The target was a DUF3253 domain-containing protein from Micrococcaceae.

Target sequence: MGERIRATIRSLLSHRANTSICPSDVARIVGGPDEGWRKCMGQVRQIAAALAVQGEVVATQNGEPVEADGVKGPIRIRRRHPGE

Starting antibody Fv, numbered sequentially along each chain: VH: QVQLVQSGAEVKKPGSSVKVSCKASGGSLSKSFVGWVRQAPGQGLEWVGSVWVHVDITNYARKFQGRVTITADKSSNIAYMELTSLRFEDTAVYYCARDSRYDEEDEFFYPNGAFDVWGQGTTVTVSS VL: QSALTQPPSASGSPGQSVTISCTGTYNDDDYDNIFSWYQQHAGKVPKLMIFEDSKRPSGVPDRFSGSKSGNTASLTVSGLQAEDEADYYCSSFKIRSFRWVFGGGTKLTVL

Predicted structure:
């Protein structure tokens, strides 16, 4: 599950048109068409937080960087910009 | 250069199942999406589903949900499509096809969104 | 289900240009769709002609060109030759779901 989530985040963000994604975009791909994707949401946030520590992505809420697994409410995930 | 070779033609009865194989040579499927596309006689191309072989993520067209299973075996370099509860309208040529965009220097991967290598097709005929 | 609409047929004389349209529904996701085009001669497997909206694989002549505007992709075949007579399929790839959709196909006749 963790490798699937990581690969999916990396894949979605590698396309130039995807400036940001949300955790549910990832969960729906790895969890499939059933309601099982909702169970992946916590792990998606954990993996996004780990990628942020590695410097690959930034999680944001209302445009401000946050810890993906440490805040409540909707977040966005984007590539880290050069110079960040 | 990658080539995809599929298993031979099948004649099946309604209600049965078919499993088509797709073996790659000249390159690995492990960094690819393998898609399955069918074409009924005199009709157009229709996407059935695909597998992202690297991480075993599958996606199916909604009309096939519950009846199709797509798998891949990295060690043998073979992908499979199994279609169950066969109907007369499932009579078609079934193609496997590869989409891959992987840069070994970049852990980032995304598909091109296009199938650049196609198998020869497998004719599945559903007849009573 | 999102569908891709192509004209069922198109024609041109040798040396002319023909453009085949491929129109999808509105964007229902935040991500762009990626379009590709396939050529299929009778009894043969499909061949990729255009990927990523406008790029040509190695070995595809530059008289085949692709473009996209909004939800409409276009394939232009210039300098028509007899061997261009085939069925042409567009396809879109939905990045947010890893799903492909094909158009119904266009039979191109060279007169």
């Amino acid at each position: 599950m963790g490798e699937r989530i990581r690969a999916t985040i990396r894949s979605l963000l590698s396309h130039r048109a995807n400036t940001s994604i949300c955790p549910s975009d990832v969960a729906r791909i790895v969890g499939g068409p059933d309601e099982g994707w909702r169970k992946c949401m916590g792990q998606v946030r954990q993996i996004a937080a780990a990628l942020a520590v590695q410097g690959e992505v930034v999680a944001t809420q209302n445009g401000e960087p946050v810890e993906a697994d440490g805040v409540k409410g909707p977040i966005r995930i984007r590539r880290r910009h050069p110079g960040e | 250069q990658v080539q995809l070779v599929q298993s031979g033609a099948e004649v099946k009865k309604p209600g049965s199942s078919v499993k088509v194989s797709c073996k790659a040579s000249g390159g690995s499927l492990s960094k690819s999406f393998v898609g399955w596309v069918r074409q009924a006689p005199g009709q157009g191309l229709e996407w059935v589903g695909s597998v992202w072989v690297h991480v075993d993520i599958t996606n199916y067209a909604r009309k096939f949900q519950g009846r199709v299973t797509i798998t891949a075996d990295k060690s043998s370099n073979i992908a499979y499509m199994e279609l169950t509860s066969l109907r007369f309208e499932d009579t078609a040529v079934y193609y496997c096809a590869r989409d891959s965009r992987y840069d070994e220097e970049d852990e980032f991967f995304y598909p091109n969104g296009a199938f650049d290598v196609w198998g020869q097709g497998t004719t599945v005929t559903v007849s009573s | 289900q999102s569908a891709l609409t192509q004209p069922p047929s198109a024609s041109g004389s040798p040396g002319q240009s023909v453009t085949i349209s491929c129109t999808g529904t509105y964007n229902d996701d935040d991500y762009d769709n990626i379009f590709s085009w396939y050529q299929q001669h009778a009894g043969k497997v499909p061949k990729l002609m255009i990927f990523e909206d406008s790029k040509r694989p190695s070995g595809v002549p530059d008289r085949f060109s692709g473009s996209k505007s909004g939800n409409t992709a276009s394939l232009t075949v210039s300098g028509l030759q007899a061997e261009d007579e085939a069925d042409y399929y567009c396809s879109s790839f939905k990045i947010r779901s890893f799903r492909w959709v094909f158009g119904g196909g266009t039979k191109l006749t060279v007169l």

All structures and binding effects described here were predicted by computation, not measured.

## Mutant 1

With heavy-chain W52D and F108L included, the antibody was predicted to fall far short of the parent sequence, initially the starting design. Heavy-chain W52 (CDR-H2) had packed against target A7 and S11, whereas F108 (CDR-H3) had only grazed target R10 and S14. The mutant could not be placed reliably on the target. Replacing an aromatic packing surface with a small charged group was the likelier cause, although this pair did not isolate it.

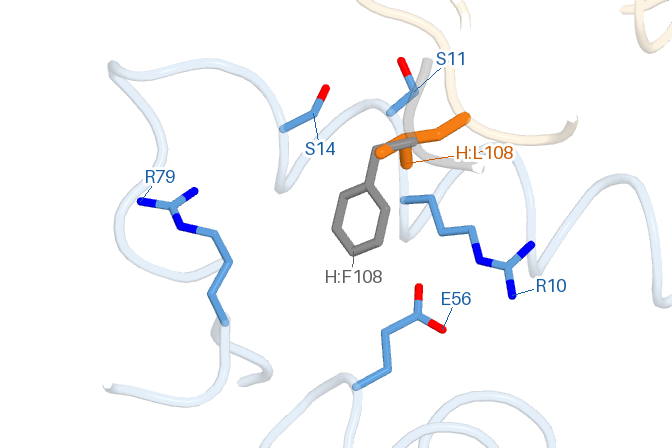
Heavy-chain F108L, with the old side chain in gray, the new one in orange, and target R10, S11, S14, E56 and R79 in blue. These views use one predicted model apiece and draw its polar contacts as dashes; the text goes by what most predictions agree on, which may be fewer bonds.

## Mutant 2

Following heavy-chain I57L, the complex showed essentially unchanged predicted binding, and the substitution was not retained. In CDR-H2, isoleucine had packed against target R4 and I29, while leucine met I29 and V30. Light-chain F98 gained packing with target T8, and heavy-chain V55 lost it with target A7. An equally large aliphatic residue apparently redistributed contacts without net benefit.

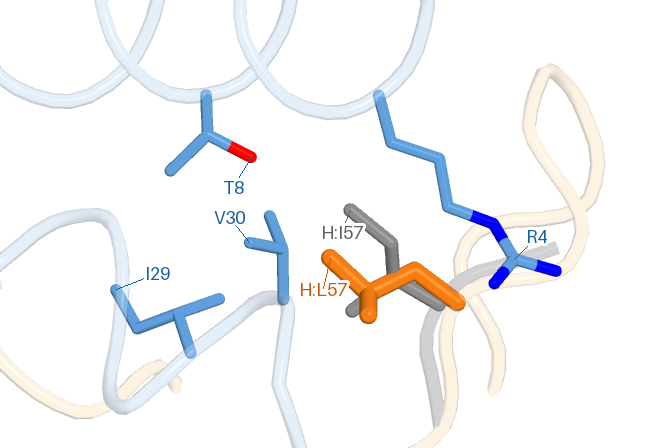
Heavy-chain I57L with target R4, T8, I29 and V30.

## Mutant 3

The affinity computed for heavy-chain E107D with light-chain R96L marked no real departure from the parent sequence, which was kept. Neither acidic residue at heavy-chain 107 (CDR-H3) engaged the target consistently. In CDR-L3, leucine replaced the arginine's salt bridge to target D25 with simple packing, suggesting that this charge pair was dispensable.

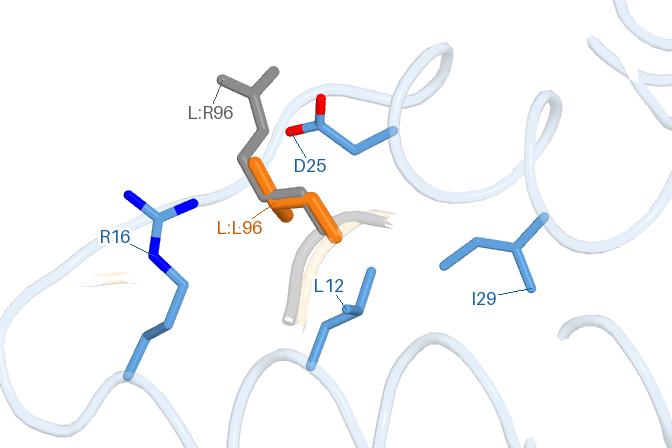
Light-chain R96L with target L12, R16, D25 and I29.

## Mutant 4

Modelling suggested that heavy-chain F108L and F109S left affinity about where it was, and neither was carried forward. Position 108 lost its glancing contact with target R10 and S14, and position 109 had no stable partner before or after. These CDR-H3 rings seemed to contribute little in this background.

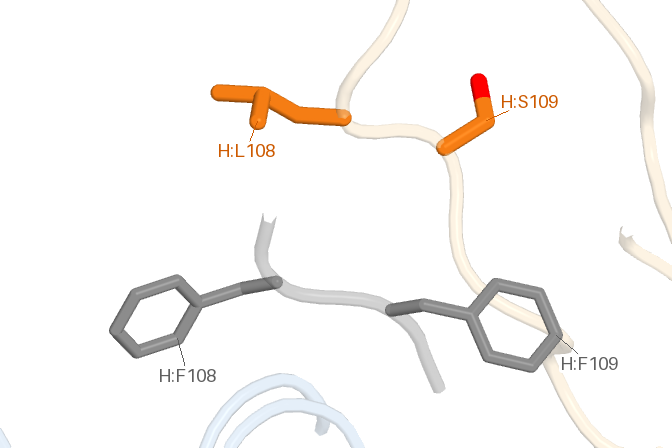
Heavy-chain F108L and F109S, with the parent antibody superimposed on the mutant pose and no target residue near enough to draw.

## Mutant 5

The variant carrying light-chain N33A and D53E was predicted to bind more strongly than the parent sequence. Neither original residue had held a persistent contact, but both replacements engaged target R16: A33 (CDR-L1) through a backbone hydrogen bond and E53 (CDR-L2) through a salt bridge. Glutamate's extra methylene plausibly supplied the necessary reach. Light-chain R96 also gained a hydrogen bond to the backbone of target S20, although light-chain K68 now lay near the like charge of target R16. Both substitutions entered the parent sequence.

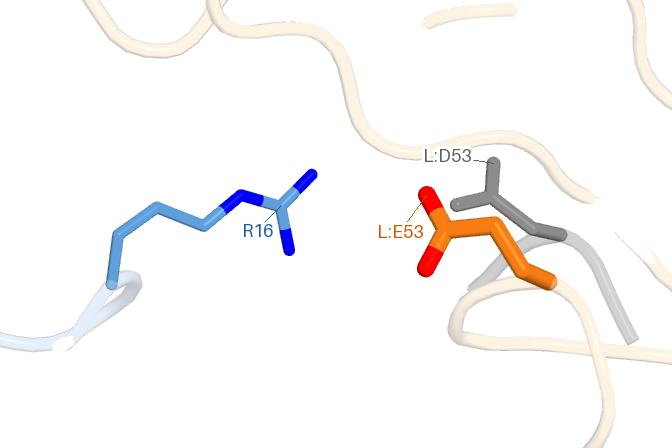
Light-chain D53E with target R16.

## Mutant 6

As long as it carried light-chain S97P, the antibody was expected to underperform the parent sequence. Both residues at this CDR-L3 position merely brushed target I29. However, light-chain R96 switched its hydrogen bond from target S20 to N18, light-chain F98 lost packing with target S11, and heavy-chain P111 lost a backbone hydrogen bond to target H15. Proline may have reshaped the loop at a cost that new packing between heavy-chain W52 and target T8 did not offset.

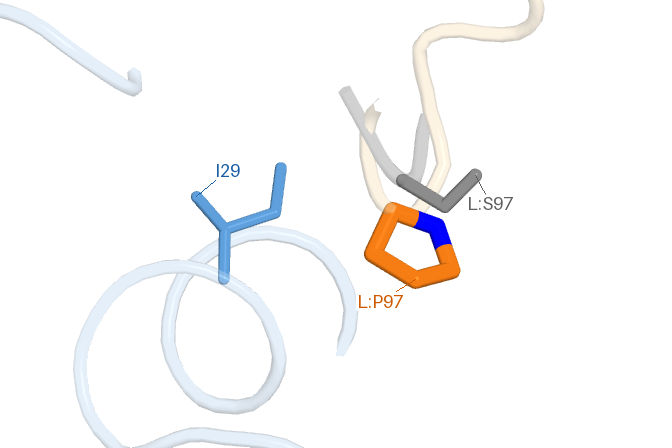
Light-chain S97P with target I29.

## Mutant 7

After heavy-chain R101L and Y110N were introduced into CDR-H3, the complex showed impaired predicted binding. Leucine could not reproduce the arginine's hydrogen bond to target H15. Asparagine packed against and hydrogen-bonded to target S14, but gave up the tyrosine's packing with target R10 and S11. Either loss could have been responsible.

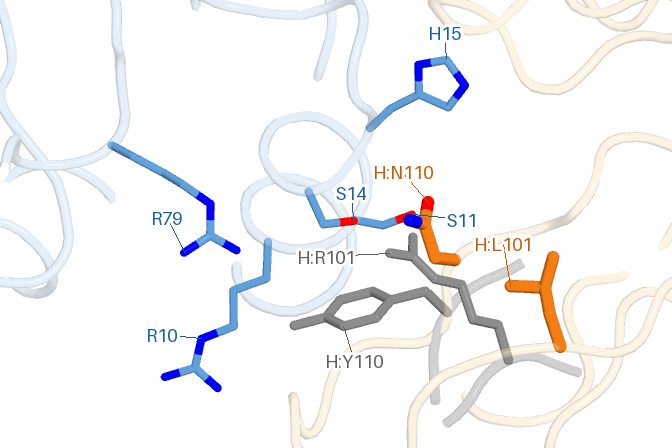
Heavy-chain Y110N and R101L with target R10, S11, S14, H15 and R79.

## Mutant 8

For heavy-chain F109Y with light-chain E53D, computed affinity declined from that of the parent sequence. Neither ring at heavy-chain 109 made lasting contact. The return to aspartate at light-chain 53 removed the salt bridge to target R16, and light-chain A33 lost its backbone hydrogen bond to the same residue. This supported a need for glutamate's length, although the heavy-chain substitution could also have contributed.

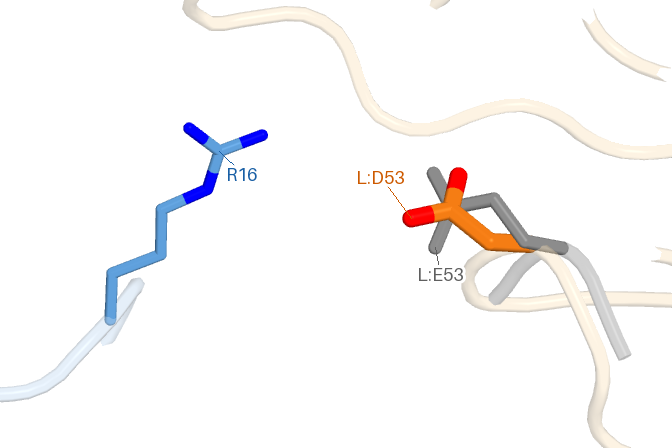
Light-chain E53D with target R16.

## Mutant 9

The model suggested that heavy-chain I57V and light-chain I95M left affinity far lower than before. The shorter valine kept contact with target R4 but not I29, which both isoleucine and leucine had reached. In CDR-L3, methionine kept target H15 but lost L12, and light-chain F98 lost target S11. Poorer hydrophobic packing at both sites was a plausible explanation, but their shares could not be separated.

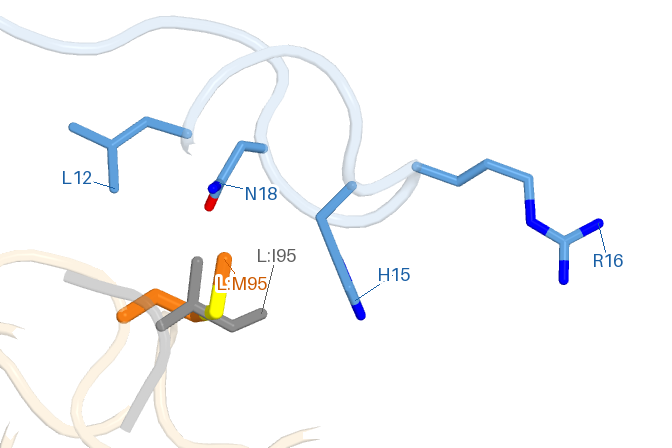
Light-chain I95M with target L12, H15, R16 and N18.

## Mutant 10

The light-chain F93I variant was predicted to bind less strongly than the parent sequence. This CDR-L3 phenylalanine had made only marginal contact with target H15, and isoleucine held none. Backbone hydrogen bonds also disappeared between heavy-chain P111 and target H15 and between light-chain A33 and target R16, while light-chain K68 no longer lay near that arginine. The ring may have supported the surrounding loops.

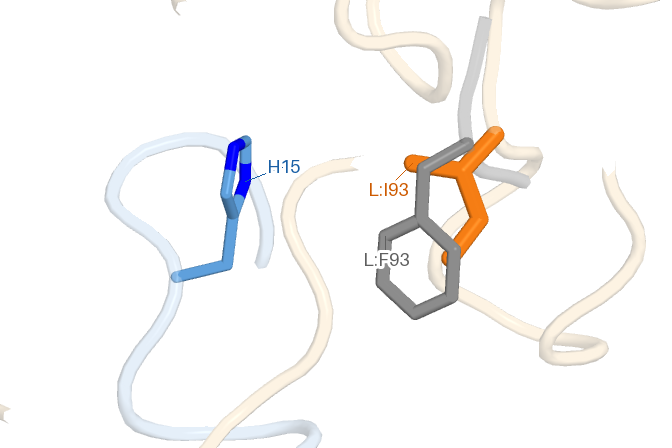
Light-chain F93I with target H15.

## Mutant 11

With heavy-chain W52V in place, the antibody was expected to perform far worse than the parent sequence. No reliable binding pose emerged, so new contacts could not be assigned. Valine was hydrophobic but presumably too small to replace the indole over target A7 and S11, a reading also consistent with mutant 1.

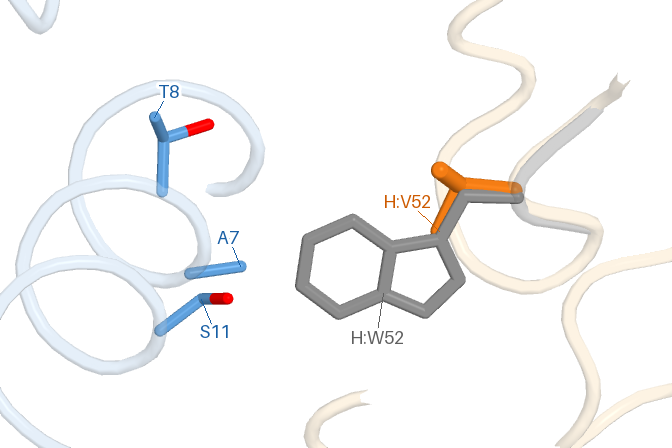
Heavy-chain W52V, superimposed on the parent pose, with target A7, T8 and S11.

## Mutant 12

Following light-chain K94P, the complex showed improved predicted binding, and the substitution joined the parent sequence. Neither residue at this CDR-L3 position contacted the target steadily, and heavy-chain P111 lost its backbone hydrogen bond to target H15, so the contacts did not explain the gain. Proline might have stabilized a useful loop conformation here, unlike at light-chain 97.

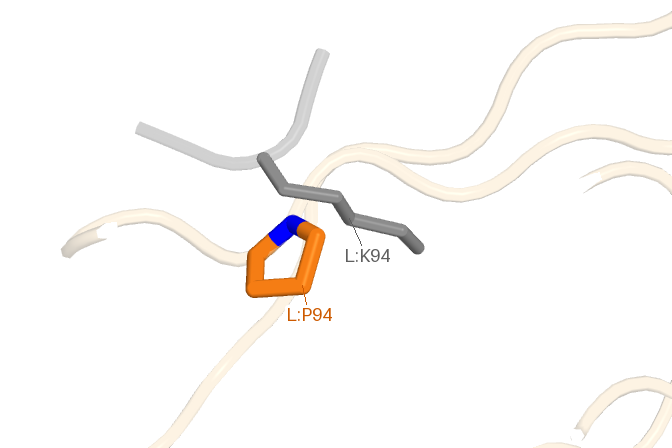
Light-chain K94P, with no target residue near enough to draw.

## Mutant 13

The affinity computed for light-chain F98V marked a steep decline from the parent sequence. This CDR-L3 phenylalanine had rested against target S11 and I29, whereas the mutant's placement was uncertain. A short, branched side chain probably could not span the same helical surface.

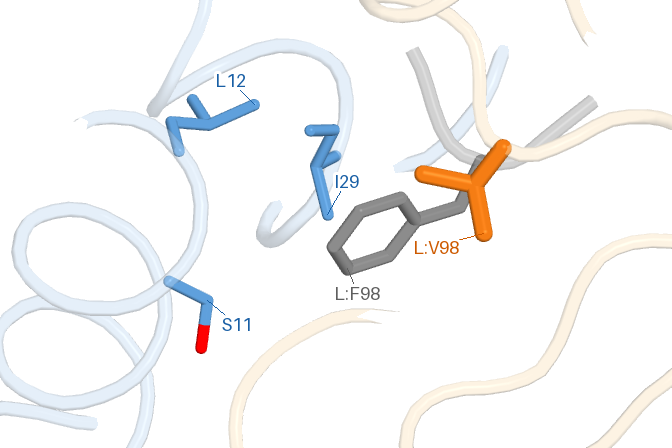
Light-chain F98V with target S11, L12 and I29.

## Mutant 14

Modelling indicated that heavy-chain F108Y left affinity lower than before. In the current parent sequence, the once peripheral phenylalanine packed against target A7 and R10, and tyrosine retained only R10. The added hydroxyl may have been poorly accommodated beside the nonpolar alanine.

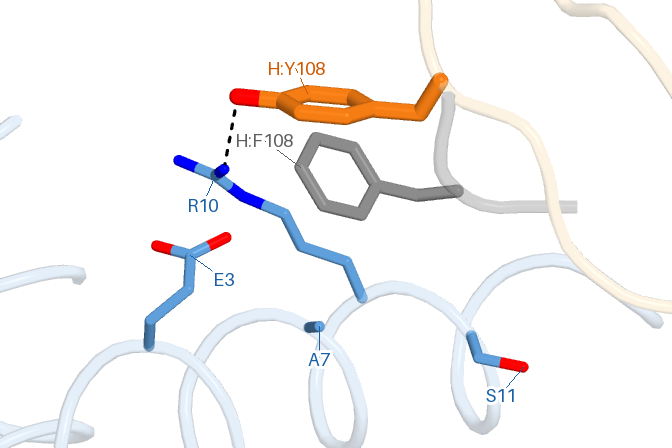
Heavy-chain F108Y with target E3, A7, R10 and S11.

## Mutant 15

The heavy-chain Y102E variant was predicted to bind more strongly than the parent sequence and replaced it. This CDR-H3 position had no stable target contact in either form. Elsewhere, light-chain R96 gained packing with target N18 and I21 and was no longer close to the like charge of target R76. The benefit appeared indirect, and its route remained unclear.

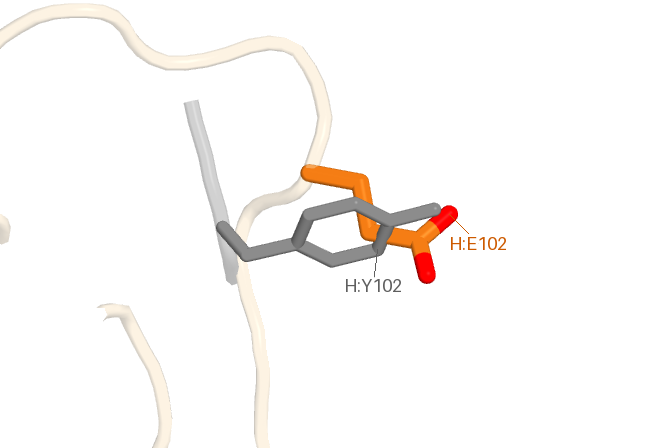
Heavy-chain Y102E, with no target residue near enough to draw.

## Mutant 16

With heavy-chain Y110W included, the antibody was expected to trail the parent sequence by a wide margin. Tyrosine had by now been packing against target L12 and H15, whereas tryptophan met S11, S14 and H15. Packing was lost between heavy-chain F108 and target A7 and between light-chain I95 and target A17, as was the backbone hydrogen bond between heavy-chain F109 and target S11. Light-chain R96 again approached target R76. The larger ring seemed to displace its neighbours.

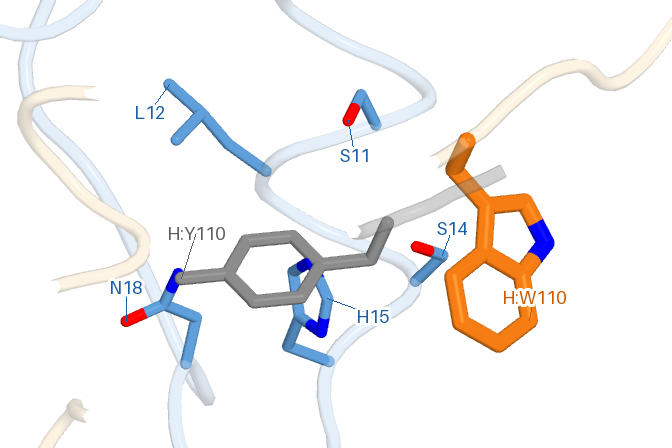
Heavy-chain Y110W with target S11, L12, S14, H15 and N18.

## Mutant 17

Following heavy-chain V55S, predicted binding was severely impaired. This CDR-H2 valine had packed against target A7 and formed a backbone hydrogen bond with target R4, while the mutant yielded no dependable pose. Since serine could in principle make the same hydrogen bond, lost nonpolar bulk or an altered loop shape seemed the likelier cause.

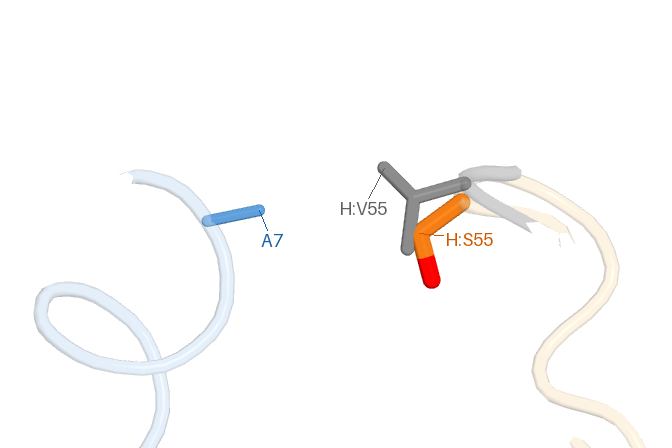
Heavy-chain V55S, superimposed on the parent pose, with target A7.

## Final design and target preferences

The best design was mutant 15, which combined light-chain N33A, D53E and K94P with heavy-chain Y102E. It was predicted to bind far better than the starting design, and its interface was modelled with confidence.

Final sequence: VH: QVQLVQSGAEVKKPGSSVKVSCKASGGSLSKSFVGWVRQAPGQGLEWVGSVWVHVDITNYARKFQGRVTITADKSSNIAYMELTSLRFEDTAVYYCARDSREDEEDEFFYPNGAFDVWGQGTTVTVSS VL: QSALTQPPSASGSPGQSVTISCTGTYNDDDYDAIFSWYQQHAGKVPKLMIFEESKRPSGVPDRFSGSKSGNTASLTVSGLQAEDEADYYCSSFPIRSFRWVFGGGTKLTVL

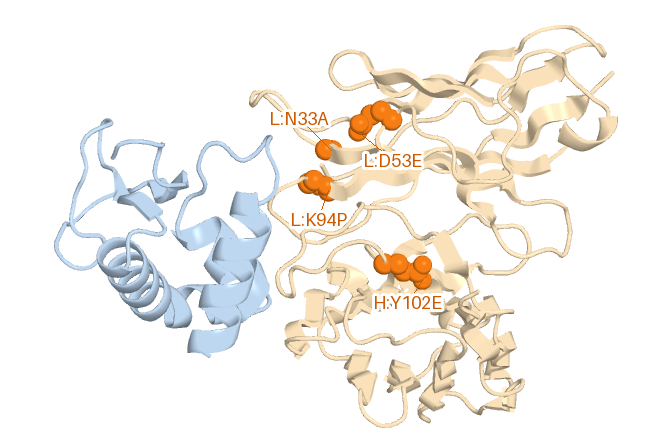
The whole final complex, with the target in pale blue, the antibody in pale orange and side chains that differ from the start as orange spheres.

The predictions favored closely fitted aromatic and aliphatic side chains against the target's helices. Single substitutions gave the clearest support for heavy-chain W52, V55 and F108 around target A7, heavy-chain Y110 against target L12 and H15, and light-chain F98 against target I29. Paired substitutions pointed less firmly to isoleucine at light-chain 95, beside target H15, and to a residue as long as isoleucine or leucine at heavy-chain 57.

Among polar contacts, heavy-chain D56 formed a salt bridge with target R4 but was never varied. Light-chain A33 and E53 were favored together, although their contacts with target R16 were not among those defining the final interface. Light-chain P94 and heavy-chain E102 improved predicted binding without steady contacts of their own.

The predictions argued against shrinking the aromatic residues at heavy-chain 52 or light-chain 93 and 98, adding a hydroxyl at heavy-chain 55 or 108, enlarging heavy-chain Y110, and placing proline at light-chain 97.